The target is a HEPN domain-containing protein from Erysipelotrichaceae, possibly a single domain of it: MPIQLNTKEFYWIKKALDAARDSISRGWYQSALLELRKPAKRLAEQPLPNRLQALVLLTQAQAYRGLNSTTKELKSLKAAQEIFTGIEDSDSNESIACSDRIREIETILTK

The starting binder is a nanobody of 113 residues: QVQLQESGGGLVQPGGSLRLSCAASGTISSHSRRGWYRQAPGKERELVASIFALFGIYYAESVEGRFTISRDNVKNTLYLQMNSLKPEDTAMYYCRDFGYRSWGQGTQVTVSS

Structure prediction before any mutation:
Amino acid sequence: MPIQLNTKEFYWIKKALDAARDSISRGWYQSALLELRKPAKRLAEQPLPNRLQALVLLTQAQAYRGLNSTTKELKSLKAAQEIFTGIEDSDSNESIACSDRIREIETILTK
Amino acid sequence: QVQLQESGGGLVQPGGSLRLSCAASGTISSHSRRGWYRQAPGKERELVASIFALFGIYYAESVEGRFTISRDNVKNTLYLQMNSLKPEDTAMYYCRDFGYRSWGQGTQVTVSS
Repeated sequence: MPIQLNTKEFYWIKKALDAARDSISRGWYQSALLELRKPAKRLAEQPLPNRLQALVLLTQAQAYRGLNSTTKELKSLKAAQEIFTGIEDSDSNESIACSDRIREIETILTK
Repeated sequence: QVQLQESGGGLVQPGGSLRLSCAASGTISSHSRRGWYRQAPGKERELVASIFALFGIYYAESVEGRFTISRDNVKNTLYLQMNSLKPEDTAMYYCRDFGYRSWGQGTQVTVSS
């Protein structure tokens, strides 16, 4: 497998992400996770994490939230937060929402 | 350039444990993704686990819950703790630094009665 994403791979991953978001909107959380399995694997082979991987992680977190899998949701969010930190993105809506949700979960778990 | 040396392989019974190590030398980046691949005879090399940060960890489904990847940036060493080993885990295990596209020589893991 090539280390860097080519245009076809980028497009394919984007389509899988859109399909997973559609599945989540319909309440099909396990289906969303299955749709993200191959994208997650391909992105895990990149030399450095990137924004697309962060978006996949956030979508996985949304699916885990729908399944009430709080531990898996939190792990996915923290991995995404690590990516946002590494690419120096603290200001995007996605980065802020990610940090806010982590804080919310951790407040619940410590109470 | 990065030079990688795997160790810790061996023969173990089903249910046993092994800890693989991959020492890295040369030019090393603490930000590079690193990982473990394995290749069983007659099969393609497959990604087992990769790590870029404390929570930025990927596991293949076949090993999730049984294997733990970690790294020590001070020692420049990557680890794979393998528990509850199965005959299907028998393979040559390779460590890789994705930033430099480097492979180690591999360490054999054999799980047999």

The site has two parts. One is a target helix carrying R37, A40, K41, A44 and E45, which runs into a loop from Q46 to P49, with Q53 just beyond. The other is a helical patch of K78, A79, E82 and I83. The nanobody's CDR2 spans both parts, CDR1 and CDR3 meet the loop, and framework L47 and E61 touch target E45 and R37. Numbering is sequential along each chain and follows no antibody scheme.

All structures and binding effects described here are computed predictions, not measurements made at the bench. Each mutant is compared with the parent sequence, meaning the best design up to that point.

The first mutant combines F98L, G99D and R101Q in CDR3. F98 rests on target E45 and P47, G99 grazes P47, and R101 has no lasting contact. Once these substitutions are made, the predicted interaction is severely undermined. No reliable binding mode emerges, and the three effects cannot be separated.

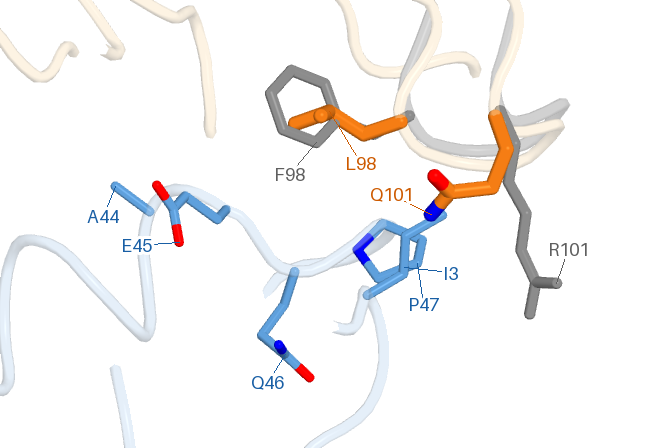
F98L and R101Q overlaid on the parent's pose near target I3 and A44 to P47, with old side chains gray, new ones orange and target residues blue. The close-ups each come from a single predicted structure, whose polar contacts are dashed; some don't hold up in repeat predictions, and the text doesn't count them.

The next mutant carries R33P, G56R and F98Y. R33, in CDR1, hydrogen-bonds to target Q53 and the backbone of L43, A44, Q46 and P47. The backbone of G56, in CDR2, bonds to target E82, while F98 lies on E45 and P47. Predicted binding goes down sharply, and the pose becomes uncertain. Proline cannot supply arginine's hydrogen bonds, though either accompanying substitution could also contribute.

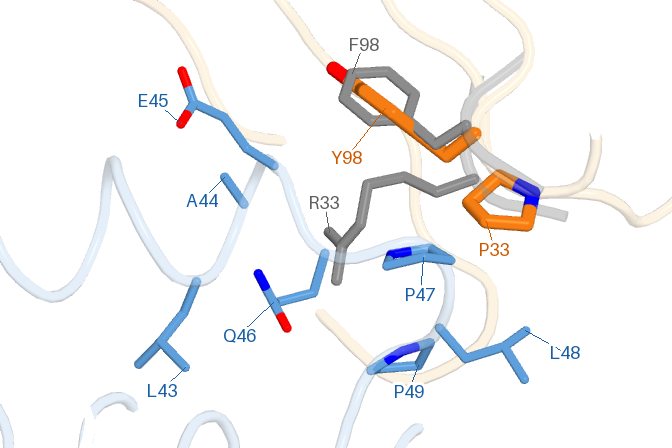
R33P and F98Y overlaid on the parent's pose beside target L43 to P49.

G56V alters only the glycine whose backbone bonds to target E82. This variant is predicted to be a much stronger binder. Valine keeps that bond and nestles against target A79, E82 and I83, probably filling a partly hydrophobic space that glycine leaves empty. Binder F52 trades target I83 for L48, and framework Y37 gains a hydrogen bond to target E45. G56V enters the parent sequence.

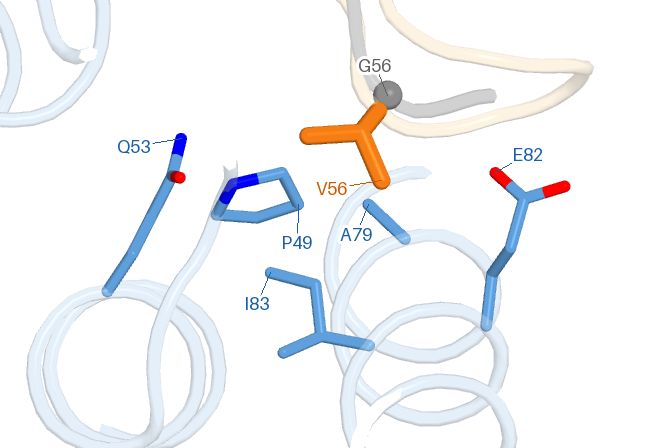
G56V among target P49, Q53, A79, E82 and I83.

Y58K replaces the CDR2 ring lying across target A40, K41 and A44. If it were made, binding would probably be badly compromised. The mutant has no dependable pose. The two alanines offer a shallow nonpolar surface suited to a ring, and lysine would bring positive charge close to target K41.

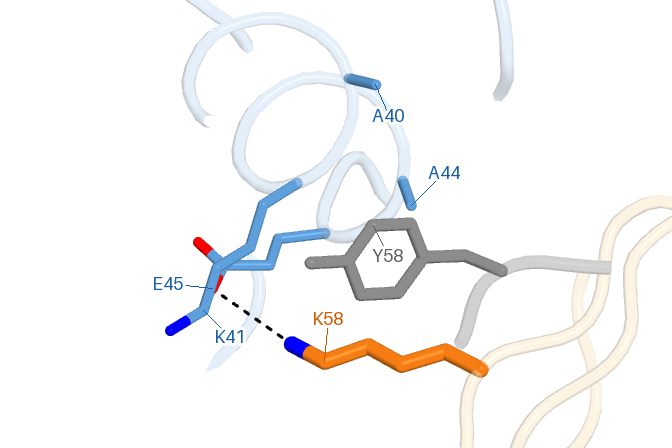
Y58K beside target A40, K41, A44 and E45.

F98K puts a charge in place of the ring on target E45 and P47. With this substitution, the modelled interaction is greatly weakened. Lysine still touches P47 but bonds to the backbone of E45, without forming a salt bridge. Binder Y37 and S50 lose their hydrogen bonds to target E45 and A44, suggesting that lysine unsettles its neighbours.

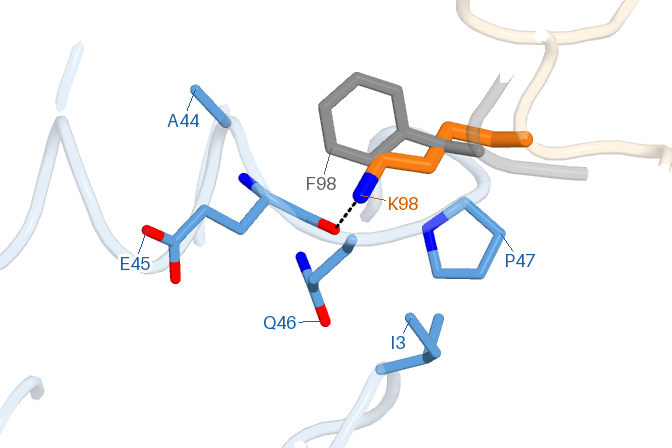
F98K near target I3 and A44 to P47.

R33E, F55D and G99R come together. R33 bonds to the target loop and Q53, F55 in CDR2 covers target K78, A79 and E82, and G99 skims P47. Expected binding falls steeply, with no trustworthy pose. Glutamate is a poor partner for backbone carbonyls and aspartate may repel E82, but neither is isolated here.

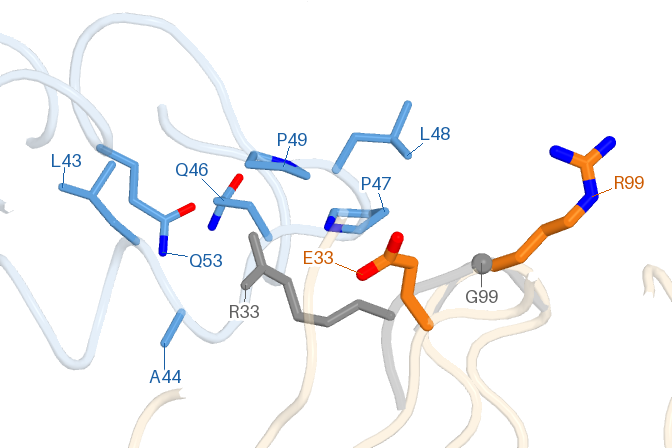
R33E and G99R overlaid on the parent's pose near target L43, A44, Q46 to P49 and Q53.

V56R exchanges the valine seated on target A79, E82 and I83. The variant is predicted to be a far weaker binder and finds no convincing pose. Despite the nearby acid, this space seems to suit a compact nonpolar group better than a long, charged one.

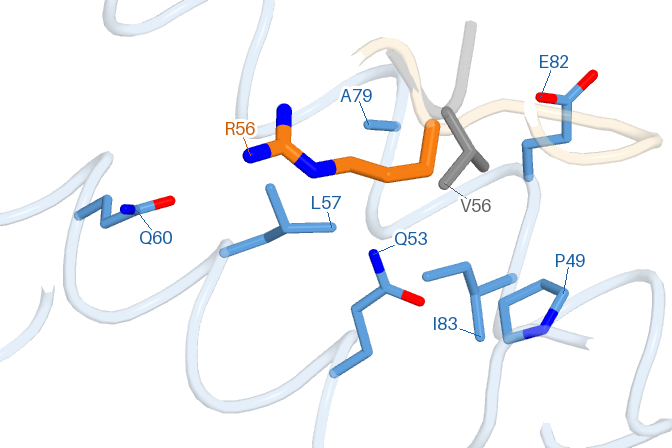
V56R overlaid on the parent's pose near target P49, Q53, A79, E82 and I83.

F52L shrinks the CDR2 residue covering target L48 and P49. Binding would probably suffer heavily. Leucine reaches only P49, while binder R33 loses its bond to target L43 and V56 its bond to E82. The ring may brace both parts of the interface.

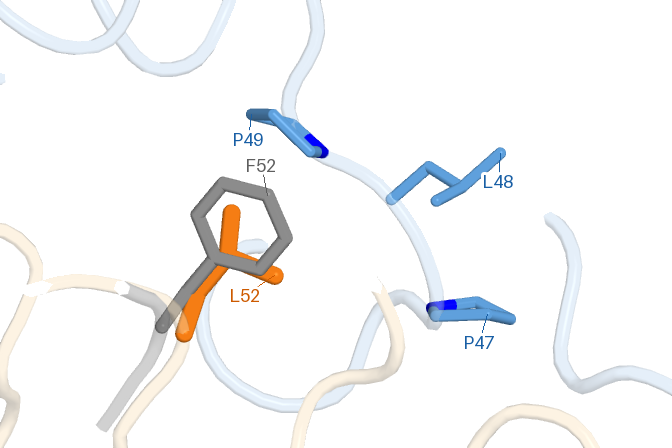
F52L against target P47, L48 and P49.

Another mutant joins S32R, A53G and F98I. S32 in CDR1 has no regular partner, A53 in CDR2 leans on target E82, and F98 on E45 and P47. Once all three are in place, the predicted interaction is strengthened. The new residues make only light contact: R32 with target P47 and L48, G53 with E82, and I98 with A44 to P47. Binder R33 adds a bond to the backbone of target L48 and packs against P49, which may outweigh the hydrogen bonds lost by binder Y37 and S50. No single substitution can take the credit, and all three are carried forward.

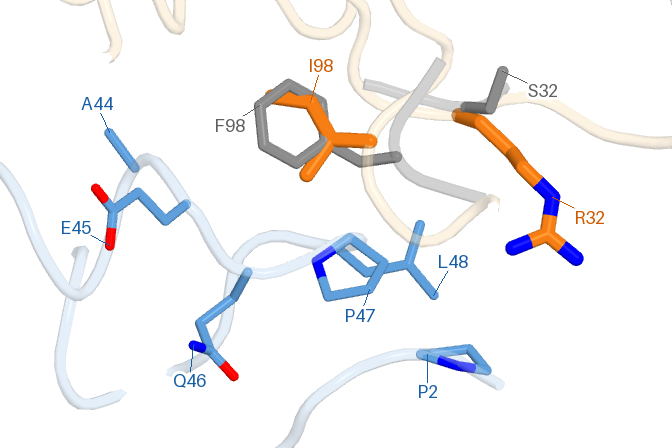
F98I and S32R near target P2 and A44 to L48.

R33S shortens the arginine that now bonds to target Q53 and the backbone of L43, A44, Q46, P47 and L48. Computed binding drops drastically, and no clear pose remains. Serine is polar, but presumably too short to span these partners.

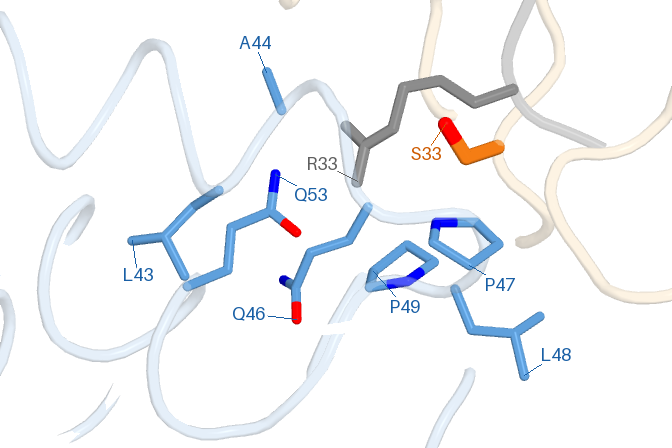
R33S beside target L43, A44, Q46 to P49 and Q53.

R32S, F52Y and F55H are made together. R32 brushes target P47 and L48, F52 covers L48 and P49, and F55 lies on K78 and A79. This mutant is a weaker binder in the prediction. Both new rings keep the old contacts, but S32 loses touch, binder R33 gives up target L48 and P49, and binder L47 leaves target E45. More polar rings or the missing arginine could be responsible.

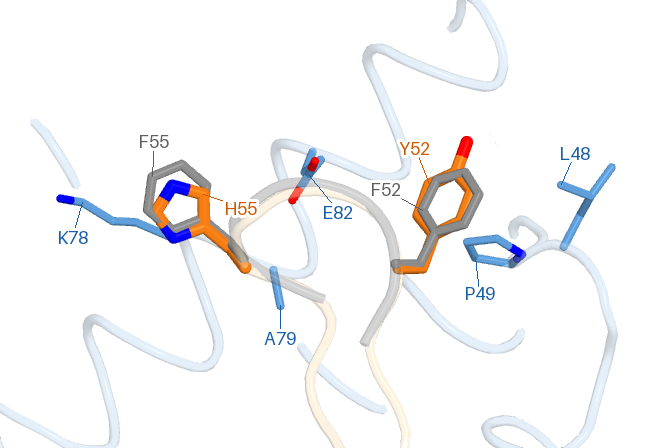
F55H and F52Y with target L48, P49, K78, A79 and E82.

Y58K is tried on the current parent sequence, where the tyrosine still covers target A40, K41 and A44. Binding would probably be seriously impaired, and again the pose is unresolved. The same result in two backgrounds supports a role for the ring.

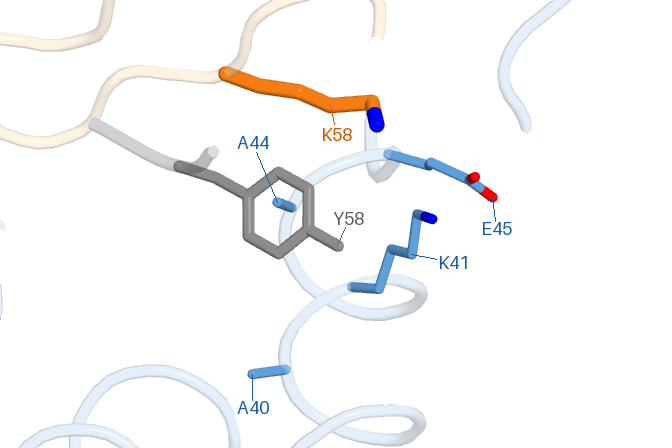
Y58K in the current parent, near target A40, K41, A44 and E45.

R32K swaps one base for another at the light contact with target P47 and L48. The modelled interaction is essentially preserved. Lysine grazes only P47, so arginine's particular head group seems dispensable. The parent sequence keeps R32.

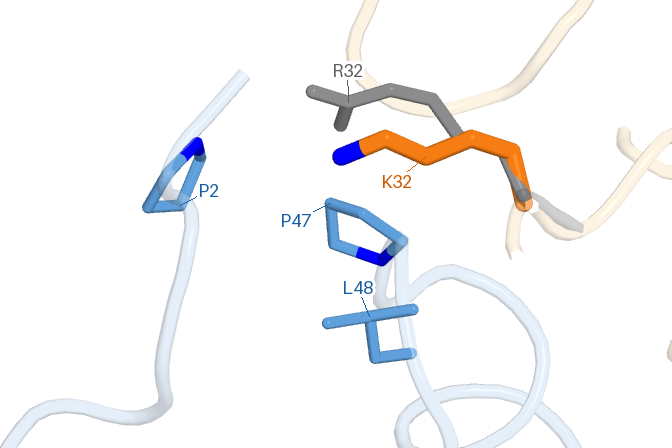
R32K near target P2, P47 and L48.

G53Y adds a ring where glycine just reaches target E82. Predicted binding goes down. Yet the tyrosine packs against E82, as does binder F55, so the contacts do not explain the decline. The CDR2 turn may simply prefer a small residue.

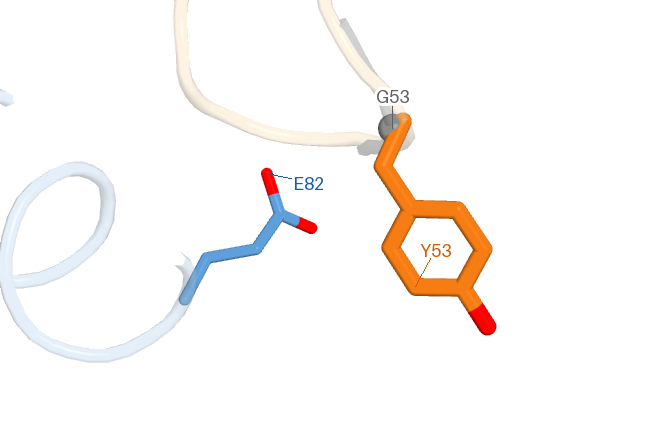
G53Y next to target E82.

G99R enlarges the glycine that skims target M1 and P47. The variant is expected to bind more weakly. Arginine makes only a glancing contact with P47, while binder R33 loses its bond to target L48 and binder L47 its contact with E45. The long side chain may displace its neighbours for little return.

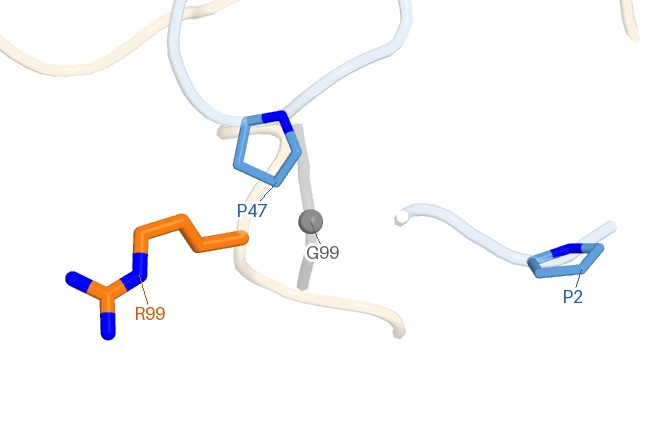
G99R near target P2 and P47.

F52A, G53S and F55D all fall in CDR2, where F52 covers target L48 and P49, G53 grazes E82, and F55 rests on K78 and A79. Binding would probably be greatly reduced. A52 retains only P49, S53 still grazes E82, and D55 sets its negative charge near that glutamate. Binder L54 also loses its backbone bond to E82. Lost packing and repulsion are both plausible causes.

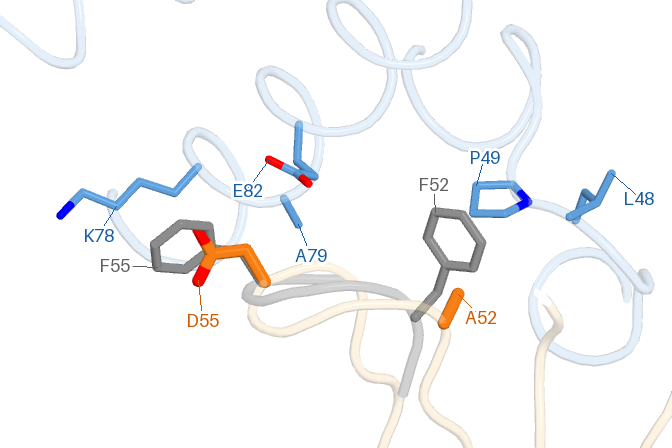
F55D and F52A with target L48, P49, K78, A79 and E82.

G99T places a short, branched side chain at the glycine near target M1 and P47. Once it is made, the predicted interaction is stronger. Threonine hydrogen-bonds to the backbone of P47 and packs against target L48, and binder S50 regains its bond to target A44. A hydroxyl and a methyl close to the backbone appear to fit where arginine does not. G99T joins the parent sequence.

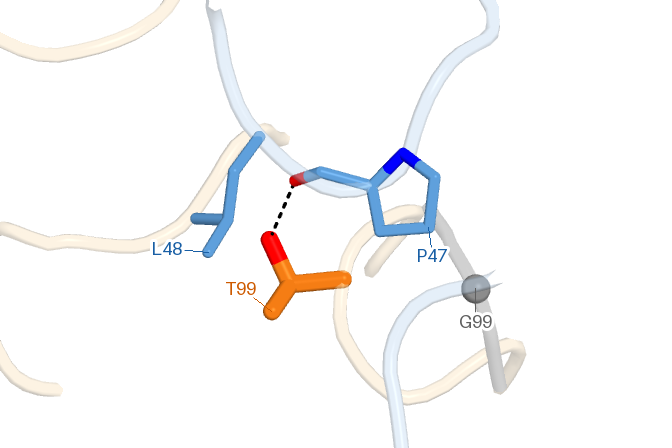
G99T beside target P47 and L48, with the previous binder overlaid on the new pose.

R33F substitutes a ring for the arginine bonded to the target loop and Q53. Predicted binding plunges, leaving no credible pose. Since both serine and phenylalanine fare poorly, the position probably needs reach and hydrogen-bond donors together.

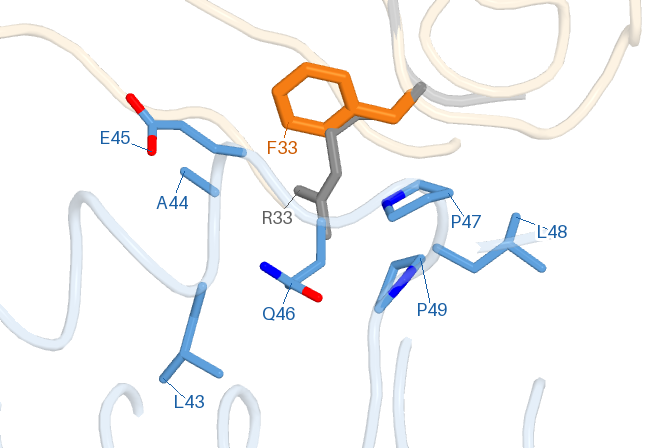
R33F overlaid on the parent's pose beside target L43 to P49.

The best design carries S32R, A53G, G56V, F98I and G99T. Its modelled interface is confident, and it is predicted to bind far better than the start: QVQLQESGGGLVQPGGSLRLSCAASGTISSHRRRGWYRQAPGKERELVASIFGLFVIYYAESVEGRFTISRDNVKNTLYLQMNSLKPEDTAMYYCRDITYRSWGQGTQVTVSS

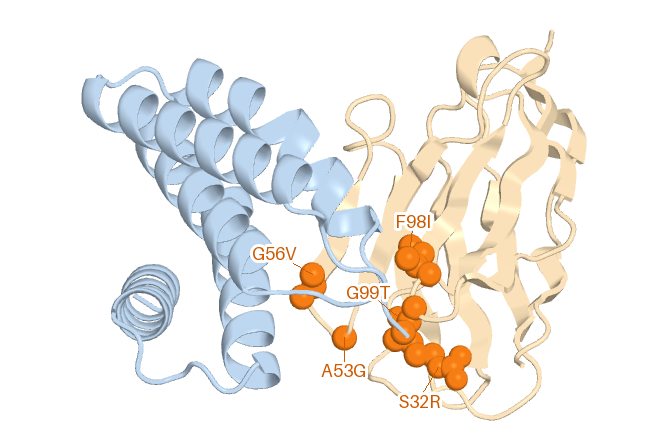
The final complex, with the target pale blue, the binder pale orange and side chains that differ from the start as orange spheres.

For this target, the predictions favor an arginine at binder position 33, bonding to the exposed backbone from target L43 to L48 and to Q53. They favor aromatic rings at 52, over target L48 and P49, and at 58, over A40, K41 and A44. Valine suits 56, against target A79 and I83, and threonine suits 99, against P47 and L48. The CDR2 backbone bonds to target E82 and the salt bridge from binder E61 to target R37 persist in the best design. Phenylalanine at 55 and isoleucine at 98 are reasonable choices, though supported only by combined substitutions, and 32 accepts arginine or lysine. The predictions argue against replacing R33, shrinking F52, adding bulk at 53, or putting a long basic side chain at 56, 58, 98 or 99, even where a target glutamate lies close by.